Nanobody substitutions against a Bacillota cytoplasmic protein

How can a nanobody grip a surface where greasy side chains lie among charged and polar ones? It must cover the former while leaving the latter with water or suitable partners. That is the problem posed by the strands and loops of this target, a cytoplasmic protein from Bacillota, or possibly one domain of it.

Target sequence: MEKDTLTLLPNGSVIRLKEGTKKLVIYGRKQMLMTEPPRQFDYIGCLYPEGYINPDYTYVFNHEDIEEIIFRGYVDEEEEAFAGNLNE

Starting nanobody: QVQLQESGGGLVQAGGSLRLSCAVSGIRFIMVLRYWYRQAPGKQRELVAIINLFDDARYADSAKGRFTISRDNTKNTVYLQMDNLKPEDTAVYYCNANFVGENYWGQGTQVTVSS

A model of the two together, with the target as the first chain:
Amino acid sequence: MEKDTLTLLPNGSVIRLKEGTKKLVIYGRKQMLMTEPPRQFDYIGCLYPEGYINPDYTYVFNHEDIEEIIFRGYVDEEEEAFAGNLNE
Amino acid sequence: QVQLQESGGGLVQAGGSLRLSCAVSGIRFIMVLRYWYRQAPGKQRELVAIINLFDDARYADSAKGRFTISRDNTKNTVYLQMDNLKPEDTAVYYCNANFVGENYWGQGTQVTVSS
Repeated sequence: MEKDTLTLLPNGSVIRLKEGTKKLVIYGRKQMLMTEPPRQFDYIGCLYPEGYINPDYTYVFNHEDIEEIIFRGYVDEEEEAFAGNLNE
Repeated sequence: QVQLQESGGGLVQAGGSLRLSCAVSGIRFIMVLRYWYRQAPGKQRELVAIINLFDDARYADSAKGRFTISRDNTKNTVYLQMDNLKPEDTAVYYCNANFVGENYWGQGTQVTVSS
């Protein structure tokens, strides 16, 4: 292992953030928020169990903000290939 | 401990402008839904404006065309630009933020519009 690269959780993972009690479902990785200046986040998620409702209930966060990983989402060769390209 | 602090209120003549600010401290996360409410004496608190994480803004009819909500996520701060102020805009203005189902309120800032 030439470097210690964080592998992001797959979509469909269920997590809980530090200091929070509500669970989130991850549905995107390496999301760019168009602030001034723009900011990139490791994850974008929606409420569990509600799922995606609309942009008002969408949350961005980084891996270090996660307190608990409750469920790791599905991973196959497509996910591995996609995840490998997120840092390019 | 999450705290919201409004500022920018004061006394202004009708037709004037004010810019309110609401800063969040005690949390590392960007607050997703940001709200401005107001409460005039003897009236129920009413919604003025909402903005989400993607800068989609919505306004009460009384605020449309005169007020603009905006946000600066690097400072975790939301603003309410109030133009063409009227005496009926006199109220205590409150910010509210929602994050993952939790609501947080500020203490309010007084806006007084003289005729």

Every structure and binding outcome here is computed, and none has been tested by experiment. Numbering runs sequentially along each chain, without an antibody scheme. All substitutions are in the binder, whose binding loops are CDR1, CDR2 and CDR3. Each variant is built from and compared with the running best, initially the starting nanobody.

1. Q: Is F to I at position 99 predicted to make the binder stick better?

A: No, predicted binding worsens, and the starting design stays. In CDR3, F99 rests against target L17 and Y59. Isoleucine is also hydrophobic, but may lack the reach and flat face that suit a tyrosine neighbour. The variant cannot be placed reliably, so its contacts are unknown.

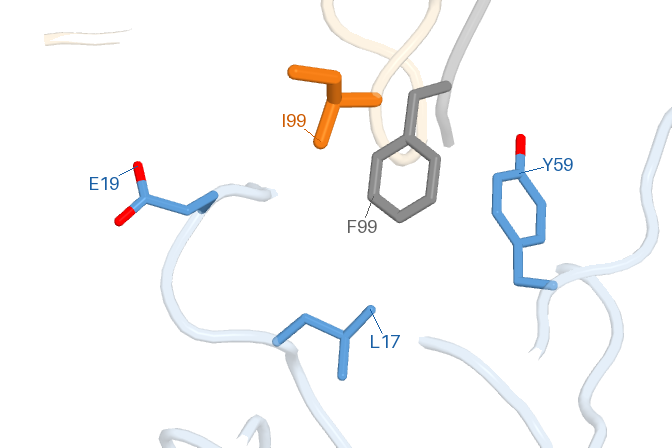
F to I at position 99 near target L17, E19 and Y59, with the old side chain gray, the new one orange and target residues blue. These views use one predicted model apiece and draw its polar contacts as dashes; the text follows the consensus of the predictions, so the two can differ.

2. Q: Is the target expected to be bound less tightly after G to L at position 26, N to S at 52 and F to Y at 54?

A: Yes, less tightly in the prediction, and the variant is dropped. Binder G26 only grazes target E19, but in CDR2, N52 hydrogen-bonds to target D56 and F54 lies against target P55 and T58. Serine may be too short to keep that bond, though no dependable pose emerges and the substitutions cannot be separated.

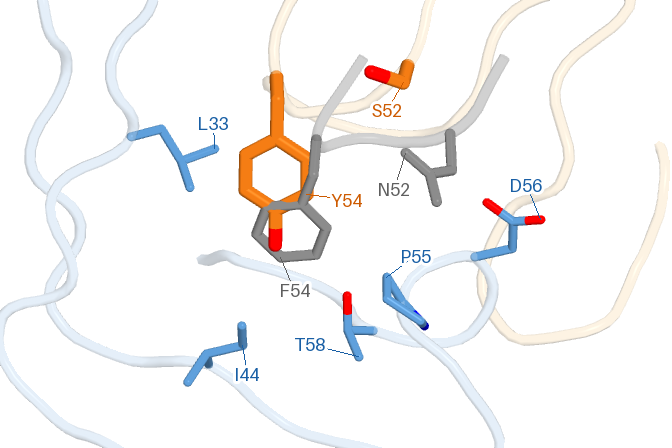
F to Y at position 54 and N to S at 52, with target P55, D56 and T58.

3. Q: Categorise the predicted effect of M to N at position 31, D to E at 55 and V to L at 100: affinity-enhancing, affinity-reducing or affinity-neutral?

A: Affinity-enhancing in the model, so all three enter the running best. In CDR1, M31 has no stable contact, whereas N31 packs against target Y59 and V60 and hydrogen-bonds to the V60 backbone. Binder E55 just brushes target T35, and L100 keeps valine's contacts with target K22 and Y59 but not L24. Elsewhere, binder F54 gains target L33, F99 leaves target L17, and R28 loses its salt bridge to target E64. The new hydrogen bond plausibly helps, but is not tested alone.

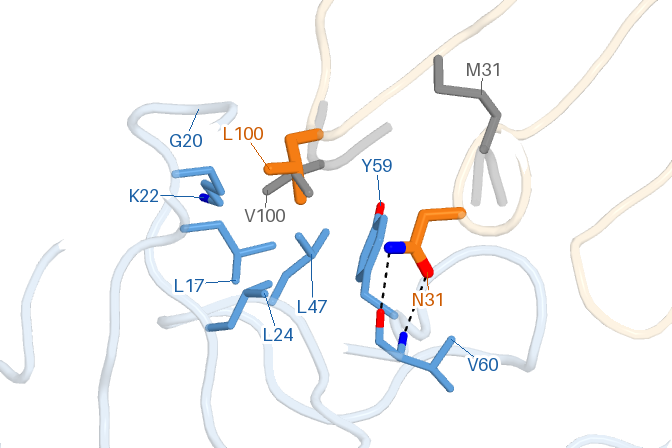
V to L at position 100 and M to N at 31, with target K22, L24, Y59 and V60.

4. Q: Does L to G at position 53 improve modelled binding?

A: No, modelled binding worsens, and variant 3 remains the running best. Binder L53 in CDR2 meets target L33. Glycine removes the side chain and loosens the backbone, and either effect could explain why no convincing complex appears.

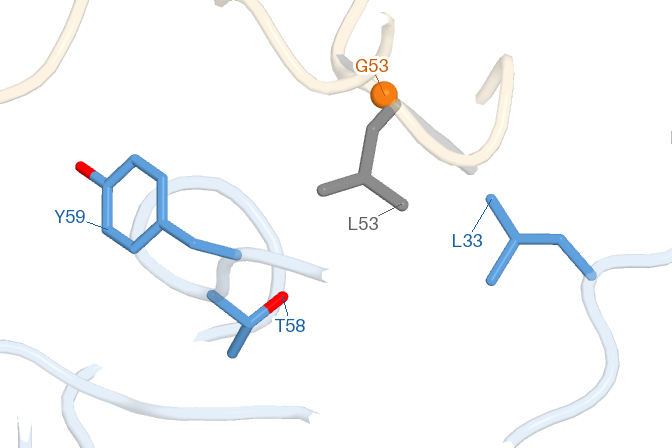
L to G at position 53, with target L33, T58 and Y59.

5. Q: Is a looser hold predicted after L to I at position 33?

A: Yes, the predicted hold is looser, so leucine stays. Binder L33 in CDR1 lies against target D56. Isoleucine has the same size but branches nearer the backbone, suggesting that shape matters here. Its own placement is uncertain.

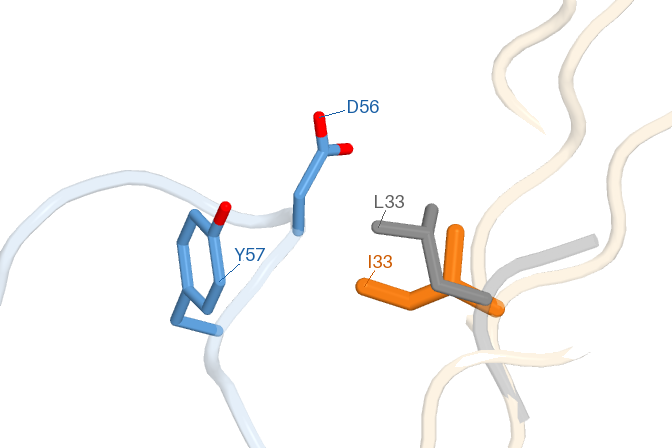
L to I at position 33, with target D56 and Y57.

6. Q: How should the computed effect be classed for N to R at position 31, L to K at 53, E to V at 55 and D to N at 56?

A: Strongly affinity-reducing by computation, and none is kept. Binder E55 and D56 hardly meet the target. The likelier costs are bulky arginine replacing the bond to the target V60 backbone and lysine bringing charge beside target L33, but there is no trustworthy pose to check.

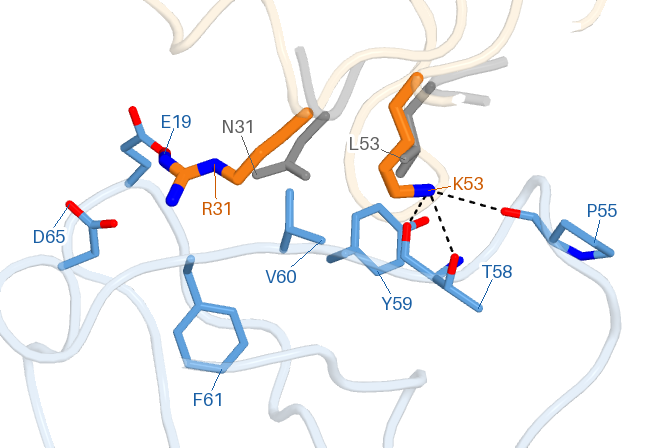
L to K at position 53 and N to R at 31, with target T58, Y59 and V60.

7. Q: Should L to K at position 33 make the binder stick better in the model?

A: No, modelled binding is worse, and the substitution is discarded. Lysine could in principle pair with target D56, which binder L33 touches, yet no clear binding arrangement results. As with isoleucine, losing leucine's particular fit may be the cost.

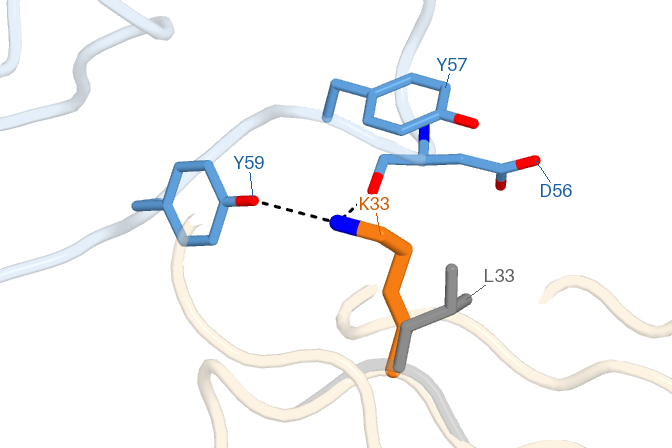
L to K at position 33, with target D56, Y57 and Y59.

8. Q: Will the target be bound less tightly, by prediction, after N to F at position 52?

A: Yes, far less tightly by prediction, so asparagine stays. Binder N52 both touches and hydrogen-bonds to target D56. A phenyl ring cannot donate that bond and probably crowds the carboxylate, although the variant's pose is unresolved.

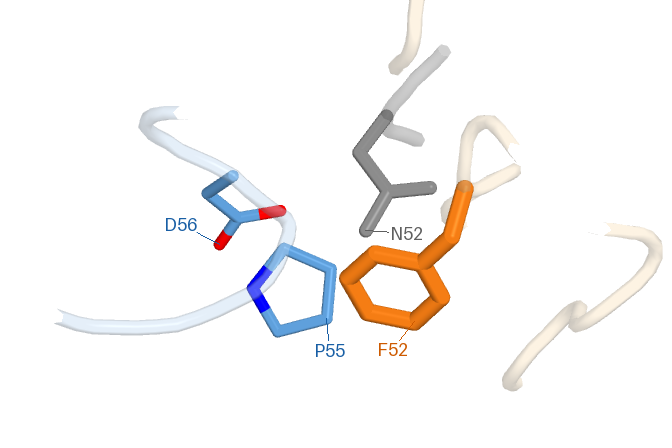
N to F at position 52, with target P55 and D56.

9. Q: Which predicted affinity category fits R to A at position 58?

A: Strongly affinity-reducing in the prediction, and arginine is retained. Binder R58 in CDR2 forms a salt bridge with target D56. Alanine has neither the charge nor the reach, and yields no reliable complex. Together with variant 8, this suggests that the aspartate is an anchor needing polar partners.

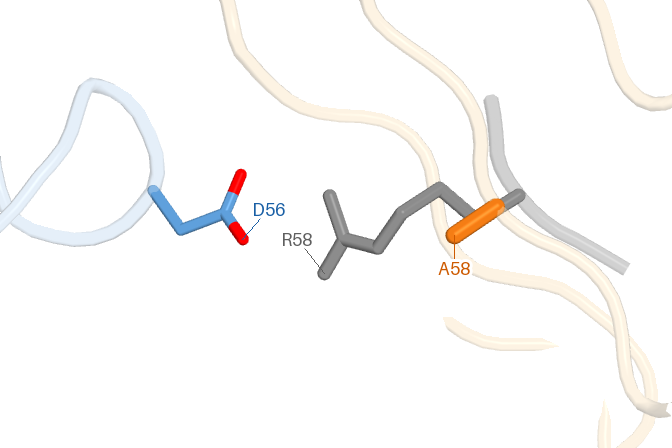
R to A at position 58, with target D56.

10. Q: Is better binding expected from I to F at position 30, L to H at 33, L to Q at 53 and E to L at 55?

A: No, expected binding is much worse, and the set is dropped. Binder I30 and L53 both cover target L33, with I30 also touching target F41. A larger ring and a polar amide may fit this greasy patch poorly. The leucine beside target D56 is also replaced, and without a settled pose the cause stays open.

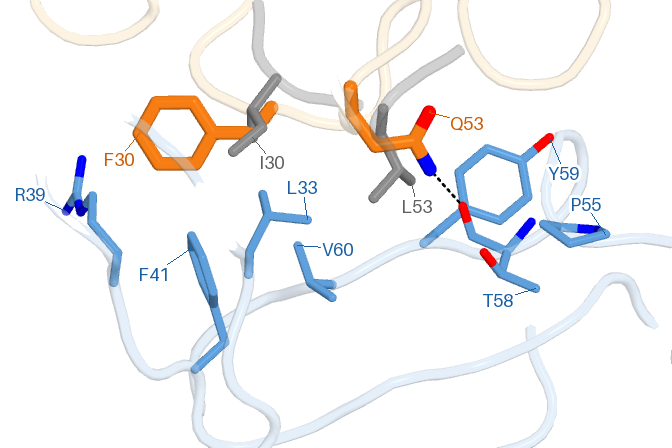
I to F at position 30 and L to Q at 53, with target L33, F41 and V60.

11. Q: Does the modelled grip loosen after L to G at position 53, F to V at 54, E to D at 55 and L to F at 100?

A: Yes, the modelled grip loosens greatly, leaving the running best unchanged. Glycine at 53 is already unfavorable alone. Valine may also cover less of target L33, P55 and T58 than binder F54 does, and a ring at 100 may fit differently against target K22 and Y59. No credible pose distinguishes these effects.

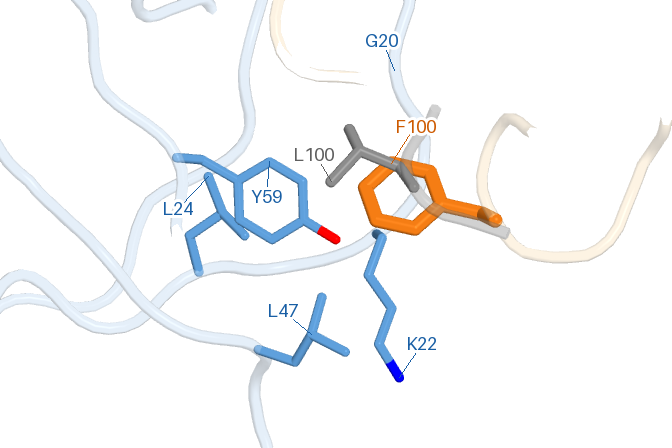
L to F at position 100, with target K22, L24 and Y59.

12. Q: Categorise G to L at position 101 by its predicted effect on affinity.

A: Affinity-enhancing in the prediction, and it joins the running best. In CDR3, G101 makes no lasting contact, while L101 reaches target K22, L47 and Y57. Neighbouring binder L100 gives up target K22. Leucine probably helps by covering nonpolar surface, which can include the hydrocarbon stem of a lysine.

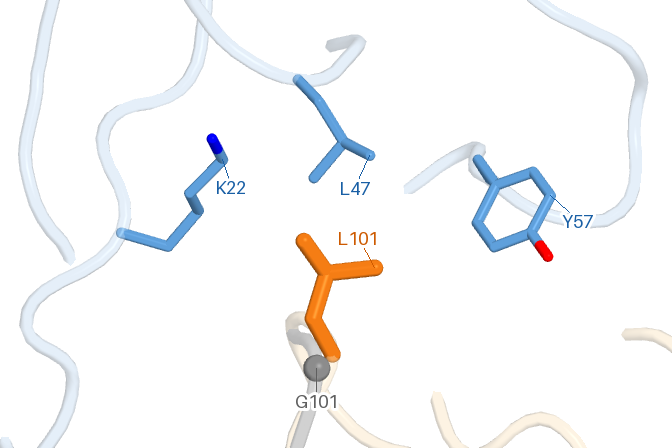
G to L at position 101, with target K22, L47 and Y57.

13. Q: Is the binder predicted to stick better with I to L at position 50, F to N at 54, L to E at 100 and L to V at 101?

A: No, predicted binding is far worse, so variant 12 stands. Binder I50 only skims target D56. However, asparagine replaces a ring now touching target L33, I44, P55 and T58, glutamate puts charge where leucine meets target L24 and Y59, and valine shortens the side chain at 101. Lost hydrophobic contact is a reasonable inference, though the pose is uncertain.

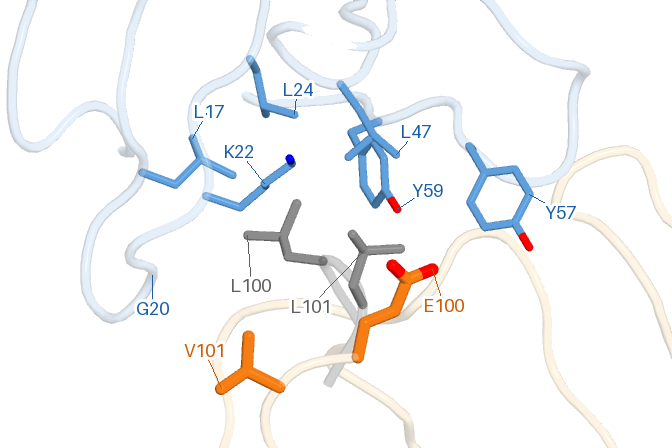
L to E at position 100 and L to V at 101, laid onto the earlier design's pose, with target L24, L47, Y57 and Y59.

14. Q: Is the target expected to be held less tightly after F to Q at position 54, E to Q at 55, L to M at 100 and L to Y at 101?

A: Yes, much less tightly in the model, and nothing carries forward. Binder F54 again gives way to a polar residue, while tyrosine may be too bulky for leucine's place among target K22, L47 and Y57. With no firm pose, neither explanation is established.

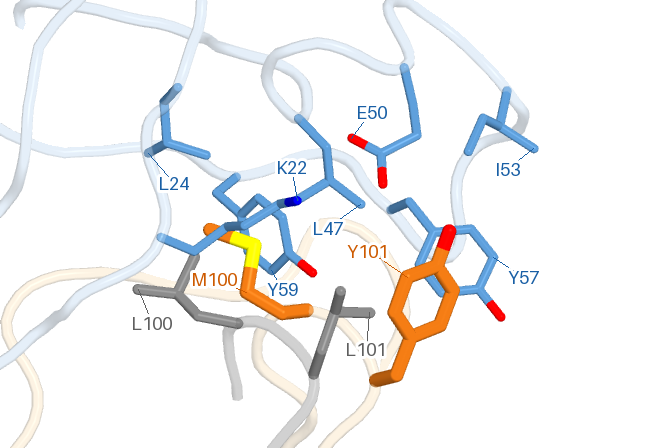
L to M at position 100 and L to Y at 101, with target K22, L47, Y57 and Y59.

15. Q: What is the computed affinity category for I to E at position 30, L to I at 33, N to V at 52 and D to L at 56?

A: Strongly affinity-reducing as computed, and the variant is set aside. Glutamate brings charge to where binder I30 meets target L33, F41 and V60. Valine cannot supply the hydrogen bond to target D56, and isoleucine at 33 is already unfavorable alone. These costs may add up, but the complex cannot be modelled dependably.

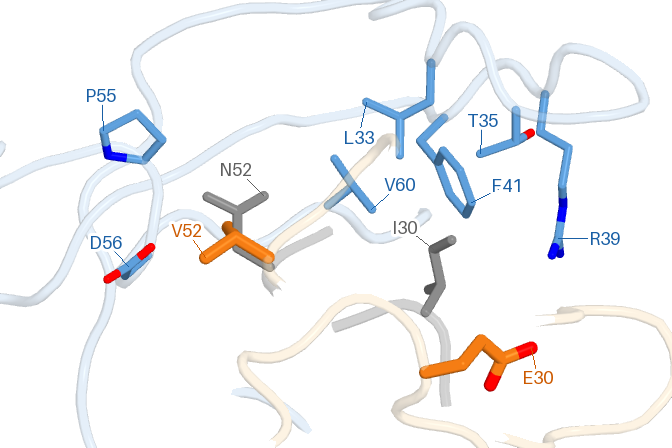
I to E at position 30 and N to V at 52, laid onto the earlier design's pose, with target L33, F41, D56 and V60.

16. Q: Does predicted binding improve with R to P at position 28, L to D at 33 and L to F at 53?

A: No, predicted binding falls sharply, and the running best holds. Proline cannot keep binder R28's salt bridge to target D65, aspartate may repel target D56, and phenylalanine may crowd target L33 and V60. No assured pose shows which matters most.

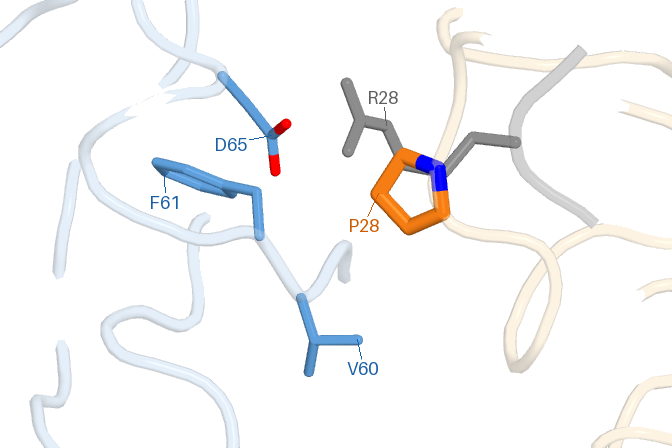
R to P at position 28, with target V60, F61 and D65.

17. Q: Is the target bound less tightly in the model after F to S at position 29, N to S at 31, L to I at 53 and A to P at 57?

A: No, far more tightly in the model, and all four are kept. Binder F29 has no consistent contact by this stage, whereas S29 makes a backbone hydrogen bond to target E19. Binder R28 does likewise, giving up its salt bridge to target D65. Binder S31 preserves the bond to the target V60 backbone and touches target Y59, while I53 adds target T58 to leucine's contacts with target L33 and V60. Neither residue at 57 steadily touches the target, though proline may stiffen CDR2. The credit cannot be divided among them.

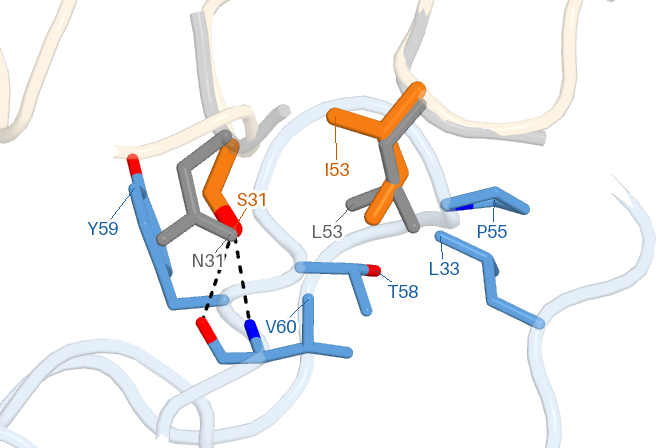
L to I at position 53 and N to S at 31, with target L33, T58, Y59 and V60.

Variant 17 is the overall best, with a confidently modelled interface and far better predicted binding than the start.

Final nanobody: QVQLQESGGGLVQAGGSLRLSCAVSGIRSISVLRYWYRQAPGKQRELVAIINIFEDPRYADSAKGRFTISRDNTKNTVYLQMDNLKPEDTAVYYCNANFLLENYWGQGTQVTVSS

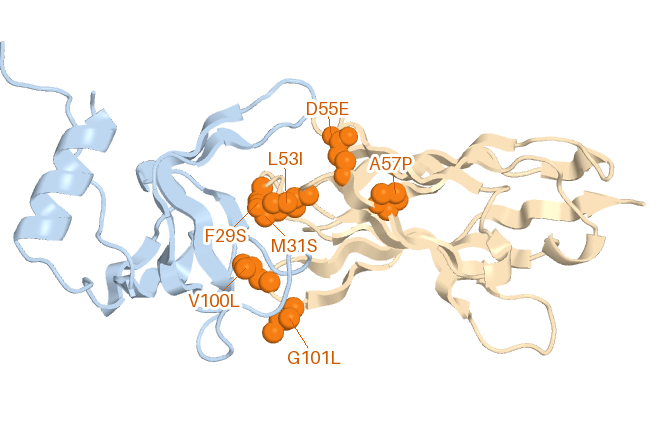
The whole final complex, with the target pale blue, the binder pale orange and side chains that differ from the start as orange spheres.

What does this target want? The predictions favor surrounding target D56 with a hydrogen-bond donor at binder position 52, arginine at 58 and leucine at 33. They favor hydrophobic cover from binder I30, I53 and F54 over target L33, F41, P55, T58 and V60, and from binder F99, L100 and L101 over target K22, L24, L47, Y57 and Y59. A small polar residue at 31 suits the target V60 backbone, and backbone bonds from binder 28 and 29 to target E19 accompany the best result.

The predictions argue against removing the polar partners of target D56, deleting the side chain at 53, or assuming that isoleucine can stand in at 33 or 99. They also discourage charged or polar residues at 30, 53, 54 and 100, although that evidence comes only from combined substitutions.